The target is the addiction module toxin RelE from the Microgenomates group, possibly just one domain of it: MFRISISPEAKSQLKSIKKRHQNAIKIVIDDLKENPYLGKPLGRELTGKYSYRVGIYRIIYKINKKDKTVQILTAGHRSSVYN

The starting binder is a 126-residue nanobody: QVQLQESGGGLVQAGGSLRLSCAASERTFSRYNMGWFRQGPGKEREFAAAIFGSRGITYYADSVKGRFTISRDNDKNTVYLQMNSLKPDDTAVYYCAAGRGYFGPYEDLGSEPDYWGQGTQVTVSS

Folding the sequences together gives this model.
């Protein structure tokens, strides 16, 4: 089972989201502990990162295989997480 | 494109049981989140059950929890819904659904499955 690391940016973004929507995102993060490859691998300038869709929101993360850690990089509305 | 085919619907007496099946055409079936939605007469389609991930993490709507059991057989590319203790309120068209993202009970989230089956009718008589 992987550990979860949440960046300061992702923490701030989650804080601005409705509490009930935060609950859905927490469920997804727990799923990633079991299998971090559930997300879609990203390409081009985001190669090495993954995206998991939660309705209008996206979770962008990296997988550290050596440390068995999922690093949540950004988490918020799909219009803001890619920039 | 994923194709989903439901079977197992029908007419059943209150208190009875039915098992729905949904066969998927996708060879990488284990990468998809699978679920069941239902639409009763004059109602909006609502979430019933889902099974996520390769280990089969399950979620249920409160209205079916304890009575319905979702399961999957990745070797047969099939998801099942075992429905016990059926009530007239369970009367609905049941849709199999699949997606690469989250879908579940938080409908104001704007999350939806990527693929839908054609639906199978379940009618529970009193």
């Amino acid at each position: 089972m992987f550990r979860i690391s949440i960046s300061p940016e992702a923490k701030s973004q989650l804080k601005s989201i409705k509490k009930r929507h935060q609950n859905a995102i927490k469920i997804v993060i727990d799923d990633l502990k079991e299998n971090p490859y559930l997300g879609k691998p990203l390409g081009r300038e985001l190669t090495g990162k993954y995206s998991y869709r939660v309705g209008i929101y996206r979770i962008i993360y990296k997988i550290n295989k050596k440390d068995k850690t999922v690093q949540i990089l950004t988490a918020g509305h799909r219009s803001s997480v890619y920039n | 494109q994923v194709q989903l085919q439901e079977s197992g619907g029908g007419l059943v007496q209150a208190g009875g049981s039915l098992r729905l099946s949904c066969a998927a055409s996708e060879r990488t079936f284990s990468r998809y989140n699978m679920g069941w939605f239902r639409q009763g007469p004059g109602k909006e389609r609502e979430f019933a059950a889902a099974i996520f991930g390769s280990r089969g993490i399950t979620y249920y709507a409160d209205s079916v929890k304890g009575r319905f059991t979702i399961s999957r057989d990745n070797d047969k590319n099939t998801v099942y819904l075992q429905m016990n203790s059926l009530k007239p309120d369970d009367t609905a068209v049941y849709y199999c659904a699949a997606g690469r993202g989250y879908f579940g009970p938080y409908e104001d989230l704007g999350s939806e499955p990527d693929y839908w089956g054609q639906g199978t009718q379940v009618t529970v008589s009193s």

The site on the target combines helical residues (R20, H21, A24, I27, V28, D30, D31, E34), strand residues (S51 to V54, Y57) and loop residues (K18, N35, L38 to K40, G55, I56). Numbering runs sequentially along each chain, without an antibody scheme. All structures and outcomes here are computed, not measured.

Every edit is to the nanobody, and each mutant is built on the running best and compared with it. At first that is the starting design, which the model cannot place on the target with confidence.

Is the D114N mutant, edited in CDR3, a stronger binder?

Result: No, it is predicted to be weaker. The edit removes a negative charge while keeping the side chain's shape. Neither design has a reliable pose, so no contact explains the drop.

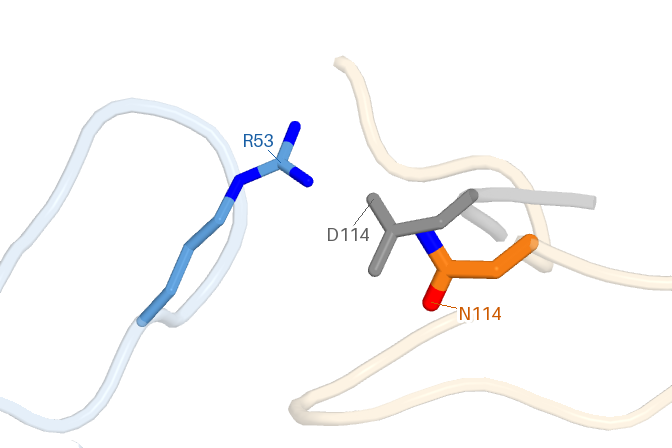
D114N near target R53, with the old side chain gray, the new one orange and target residues blue. Dashes in these pictures mark polar contacts in a single prediction; some don't hold up in repeat predictions, and the text doesn't count them.

Might you tell me whether D108A and D114P, both in CDR3, make a weaker binder?

Result: Yes, weaker in the prediction. Two acidic side chains go, and proline constrains the backbone. The pose remains uncertain, and the edits' effects cannot be separated.

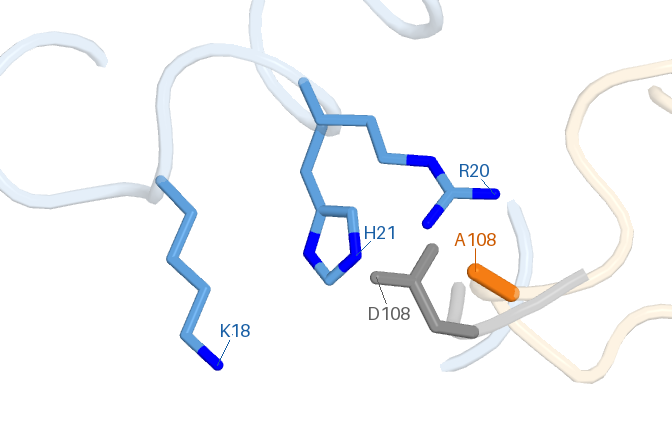
D108A with target K18, R20 and H21.

Does Y106Q, in CDR3, help or hurt?

Result: It hurts predicted binding. An aromatic ring gives way to a flexible amide, but with neither design settled on the target, the cause is unclear.

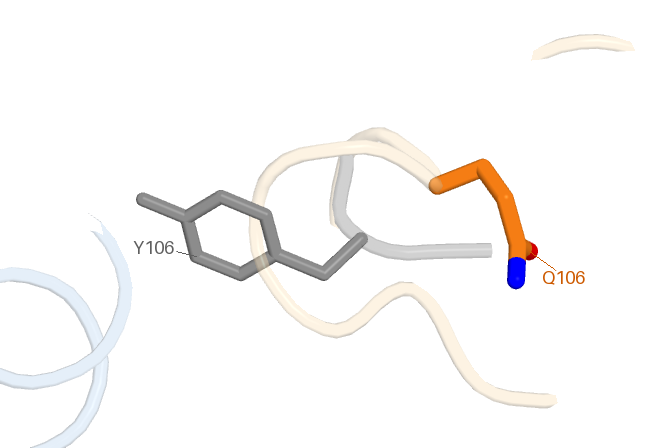
Y106Q, with the old binder laid onto the new pose and no target residue close enough to draw.

True or false: combining Y59L in CDR2 with G101Y and Y106Q in CDR3 would cost some binding.

Result: False; predicted binding improves, and this mutant becomes the running best. A confident pose appears. Binder L59 rests on target I27, a natural hydrophobic pairing, and the new Y101 ring lies against target Y52 and R53, where glycine had no side chain to offer. Binder Q106 makes no lasting contact and hurt on its own, so the other edits are likelier contributors, though neither is isolated here.

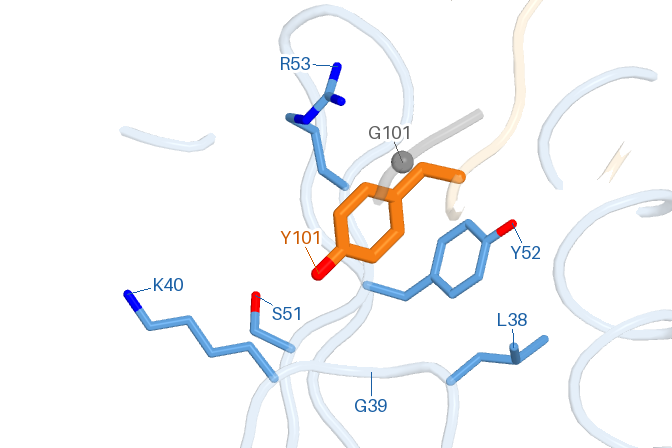
G101Y with target L38 to K40 and S51 to R53.

How do the CDR3 edits E107N, L109P and S111L look for binding?

Result: Very poor; predicted binding falls sharply. In the running best, binder E107 leans on target R20, L109 nestles among target H21, A24, V54 and Y57, and S111 hydrogen bonds to target R53. The mutant removes a charge, a leucine side chain and a hydroxyl together, and loses its reliable pose. Any of these could be responsible.

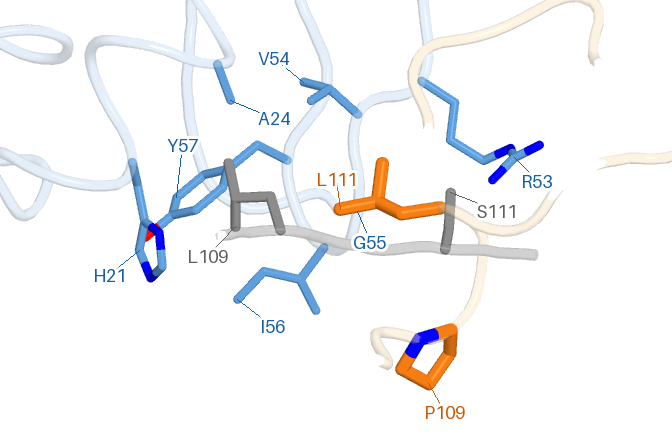
L109P and S111L laid onto the earlier design's pose, with target H21, A24, R53 to I56 and Y57.

Is the L109N mutant a stronger binder?

Result: No, the model makes it weaker. Asparagine is close to leucine in size but polar, and the pose becomes uncertain. The mostly hydrophobic patch formed by target H21, A24, V54 and Y57 probably offers too little in return for burying an amide.

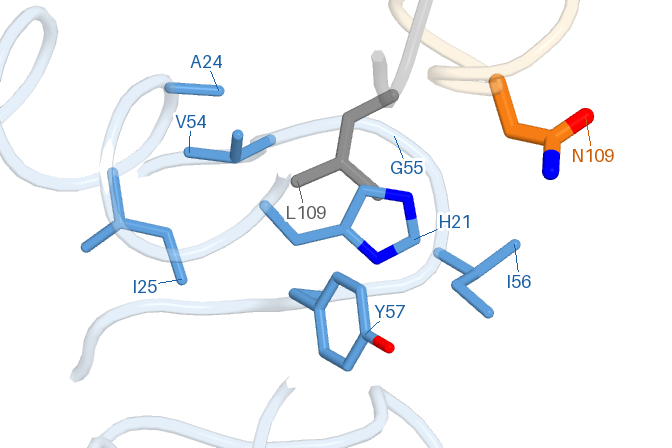
L109N with target H21, A24, I25 and V54 to Y57.

I wonder, does R100Q in CDR3 make for a weaker binder?

Result: Not weaker, just about equivalent in the prediction, so R100 stays. Both arginine and glutamine hydrogen bond to the backbone of target L38, which suggests that this contact needs no positive charge.

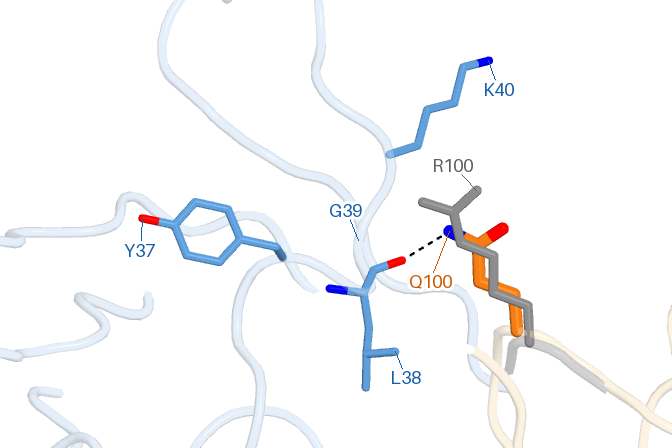
R100Q with target Y37, L38, G39 and K40.

Does Y101P help or hurt?

Result: It hurts modelled binding. Proline still sits against target Y52 and R53, and binder D108 gains a salt bridge to target R20. However, binder L59 leaves target I27, R100 loses its hydrogen bond to target L38, and the backbone of Y102 loses its bond to target Y52. Proline's rigid backbone may distort the loop enough to disturb its neighbors.

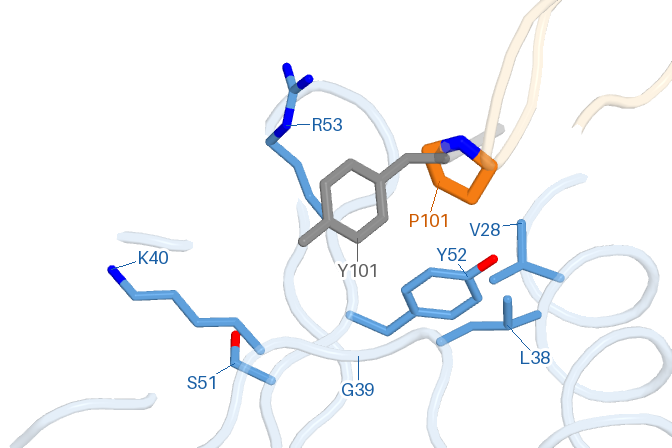
Y101P with target V28, L38 to K40 and S51 to R53.

True or false: S54T, in CDR2, would cost some binding.

Result: False; predicted binding is retained, and the running best is unchanged. Threonine keeps serine's hydroxyl, and both residues hydrogen bond to target E34 through side chain and backbone. The extra methyl group seems to add little.

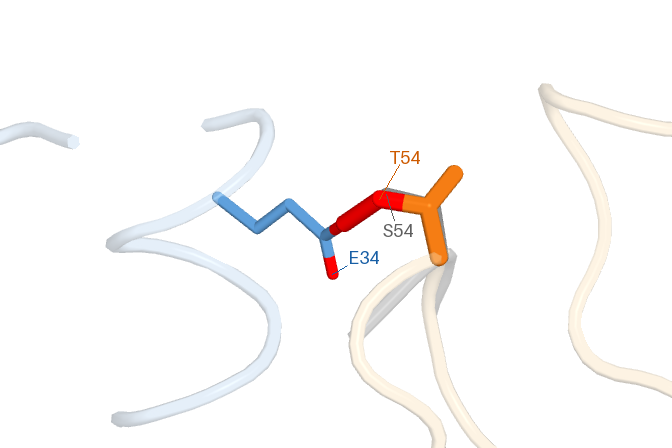
S54T with target E34.

How does the CDR2 combination G53Y, S54T and R55N look for binding?

Result: Unremarkable, with predicted binding about unchanged, so it is not kept. Binder G53 only grazed target D31 and E34, whereas Y53 rests on target L38. T54 moves its hydrogen bonding from target E34 to D31 and lies against E34 and L38. Binder R55 had rested on target M1 and E34, with a backbone hydrogen bond to E34, while N55 merely brushes target I27, D30 and D31. Elsewhere, binder D114 gains a salt bridge to target R53 and I57 leaves target D30. Gains and losses appear to cancel.

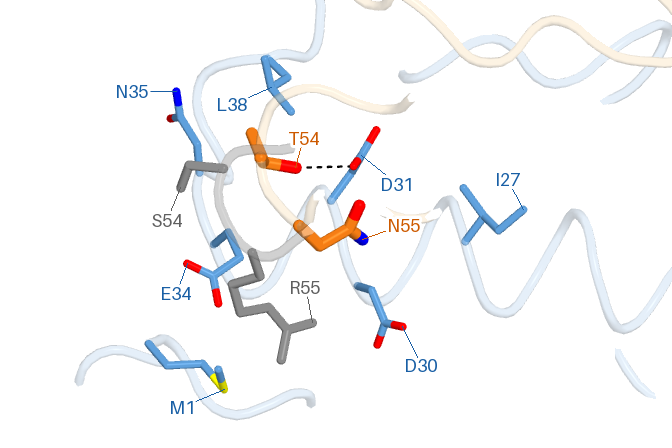
S54T and R55N with target M1, I27, D30, D31, E34, N35 and L38.

Is the D108N mutant a stronger binder?

Result: No, it is expected to bind about as well, and D108 stays. The aspartate only skims target R20, H21 and A24, and asparagine does much the same while also reaching N23. With so little contact in this pose, the charge seems to matter little.

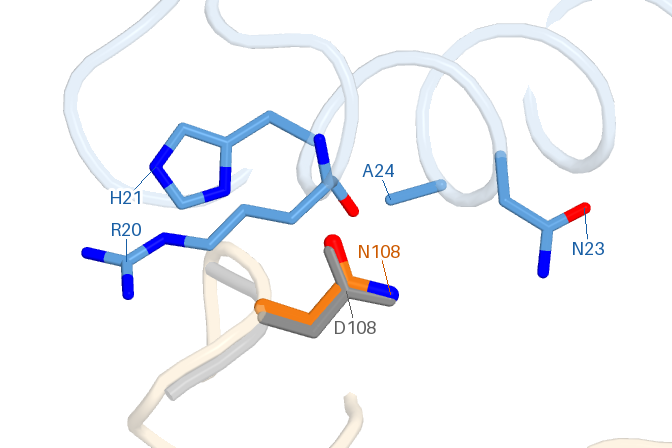
D108N with target R20, H21, N23 and A24.

Could you tell me whether F52D in CDR2, together with R100E and L109F, makes a weaker binder?

Result: Yes, far weaker in the model. The pose becomes unreliable. Binder F52 had covered target I27, a poor partner for aspartate. Glutamate cannot donate R100's hydrogen bond to the target L38 backbone, and phenylalanine may crowd the patch that L109 filled. All are plausible causes, but none is tested alone.

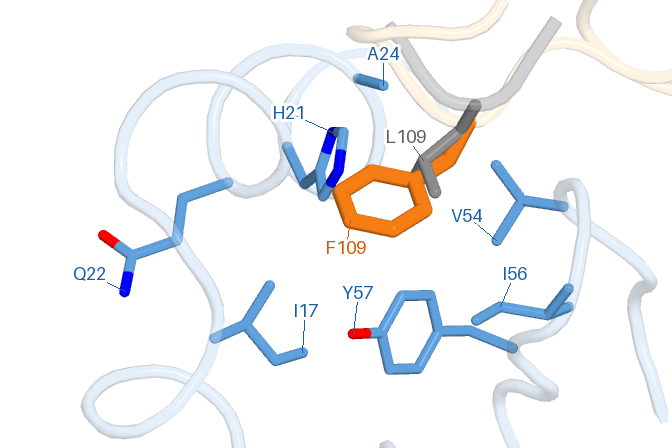
L109F laid onto the earlier design's pose, with target I17, H21, Q22, A24, V54, I56 and Y57.

Does Y102N, in CDR3, help or hurt?

Result: It hurts predicted binding badly. Binder Y102 lies across target A24, V28 and V54, bridging helix and strand, while its backbone hydrogen bonds to target Y52. With asparagine, the model no longer finds a dependable pose. A small polar side chain presumably cannot cover this nonpolar surface.

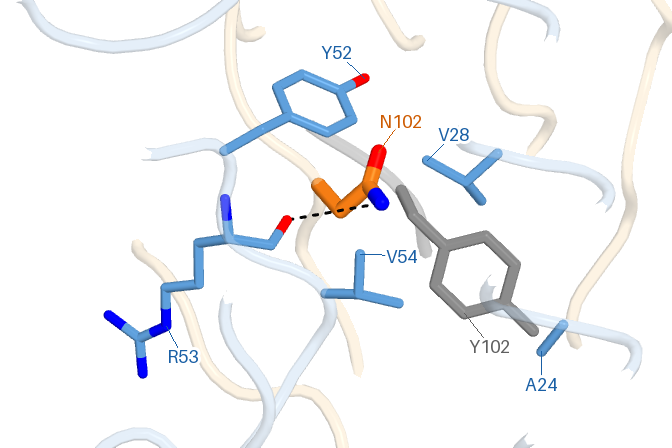
Y102N with target A24, V28, Y52, R53 and V54.

True or false: Y102V would cost some binding.

Result: True, and the predicted loss is large. Valine is hydrophobic, yet the pose again becomes uncertain. Taken with Y102N, this suggests that spanning target A24, V28 and V54 takes the reach and broad face of a ring.

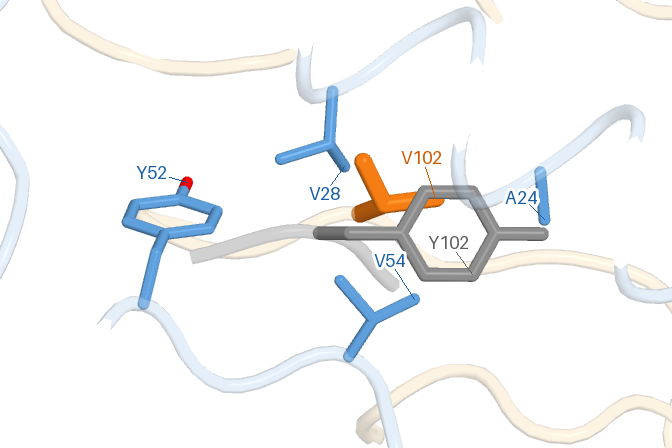
Y102V with target A24, V28, Y52 and V54.

How do F29S in CDR1 and G53N in CDR2 look for binding?

Result: Promising; predicted binding improves, and both edits join the running best. Binder position 29 has no regular target contact before or after, and position 53 trades light contact with target D31 and E34 for light contact with D31 and L38. Nearby, the backbone of binder S30 gains a hydrogen bond to target N35, while S54 gives up its bonds to target E34 and settles on D30. The benefit may come from repositioned loops, and neither edit can be credited alone.

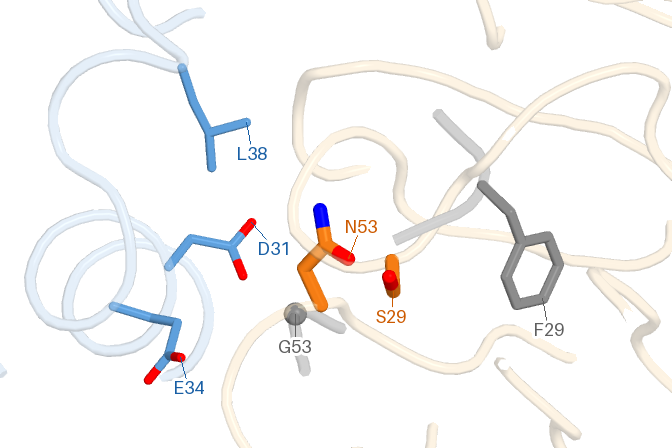
G53N and F29S with target D31, E34 and L38.

Is the L59V mutant a stronger binder?

Result: No, it is computed to be weaker. Binder L59 now only brushes target N23 and I27, and the shorter valine brushes I27 alone. Reach toward the helix may matter, though such faint contacts explain little.

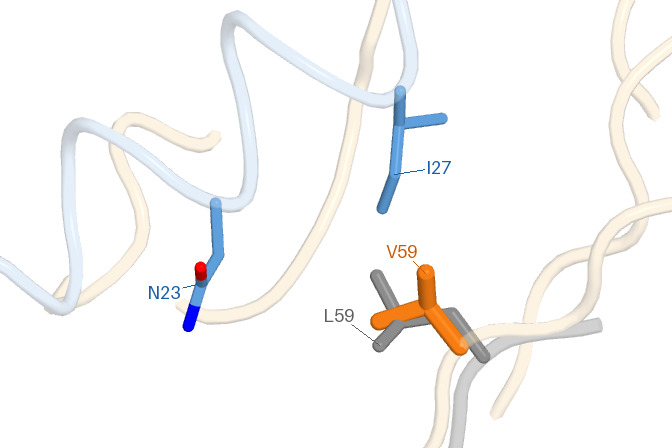
L59V with target N23 and I27.

I was wondering, does E107K in CDR3 make a weaker binder?

Result: Not weaker; it is predicted to be far stronger, and becomes the running best. Binder E107 only grazed target R20 and H21, and K107 has no consistent contact. Its neighbor Q106, however, now lies against both residues and hydrogen bonds to the R20 backbone. Meanwhile, binder S30 and N33 lose hydrogen bonds to target N35 and D31 respectively, and S54 leaves target D30. Charge matching would not suggest a lysine near an arginine, so the gain is probably indirect, through a shift that brings Q106 into play.

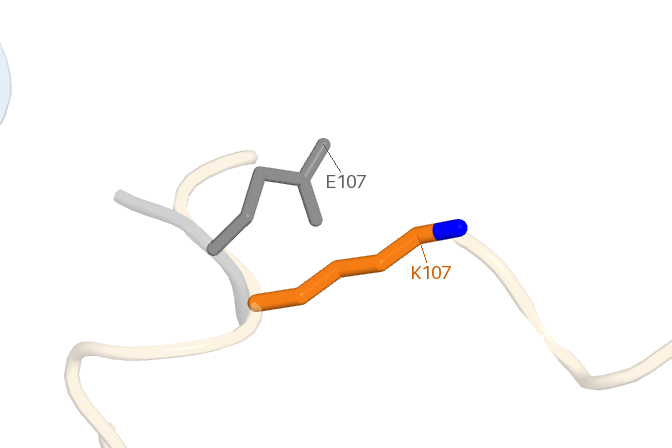
E107K, with no target residue close enough to draw.

Does R100Y help or hurt?

Result: Neither, in the prediction, so R100 stays. By now the arginine only skims target L38, G39, K40 and Y52, and tyrosine skims L38 and Y52. As with R100Q, the position seems tolerant.

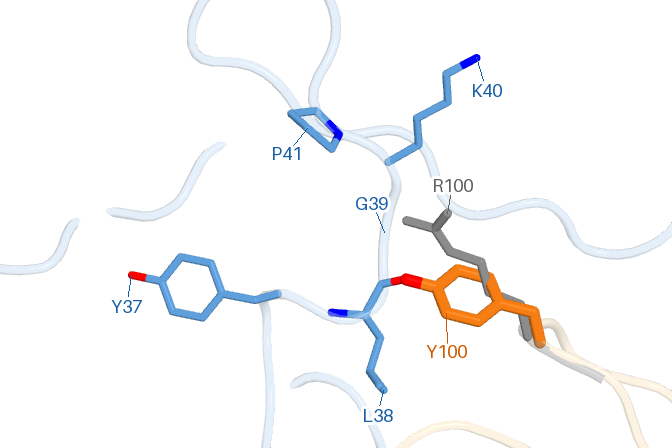
R100Y with target Y37 to P41.

True or false: R100P with Y102R would cost some binding.

Result: True; predicted binding drops steeply. No dependable pose remains. Binder R100 made only light contacts, but Y102 covered target A24, I27, V28 and V54 and hydrogen bonded to Y52 through its backbone. Putting a charge on that nonpolar surface is the likelier culprit, given the other Y102 mutants, although proline may also strain the loop.

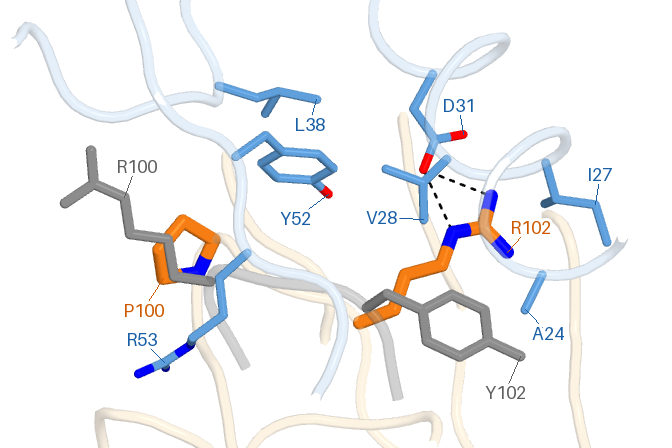
Y102R and R100P with target A24, I27, V28, D31, L38, Y52 and R53.

The best design overall carries F29S, G53N, Y59L, G101Y, Y106Q and E107K. It has a confidently modelled interface and is predicted to bind far better than the start: QVQLQESGGGLVQAGGSLRLSCAASERTSSRYNMGWFRQGPGKEREFAAAIFNSRGITLYADSVKGRFTISRDNDKNTVYLQMNSLKPDDTAVYYCAAGRYYFGPQKDLGSEPDYWGQGTQVTVSS

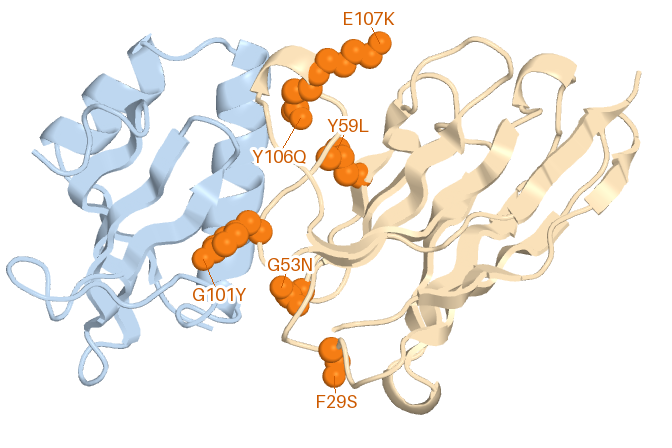
The whole final complex, with the target pale blue, the binder pale orange and side chains that differ from the start as orange spheres.

So what does this target want? The predictions favor a hydrophobic core supplied by CDR3. Binder Y102 covers target A24, I27, V28 and V54, and a large aromatic looks necessary there. L109 supplies a nonpolar side chain against target H21, V54 and Y57, plus a backbone hydrogen bond to I56, while the Y101 ring lies on target Y52 and R53. From CDR2, hydrophobic F52 and L59 cover target I27.

Around that core, the favored design places polar partners. Binder Q106 hydrogen bonds to the target R20 backbone, with lysine preferred over glutamate next door at 107. Binder N33 hydrogen bonds to target Y52 and S54 to target D31, while N53 rests on target L38 and I57 on target D30. Binder D108 forms salt bridges with target K18 and R20, and D114 with target R53, although D108's charge was dispensable in an earlier pose. Binder position 100 accepts glutamine or tyrosine, and 54 accepts threonine.

The predictions argue against small side chains at binder 102, a polar one at 109, proline at 101 and shortening L59. They also favor looking beyond direct contacts, since an edit that does not itself touch the target can change how its neighbors do.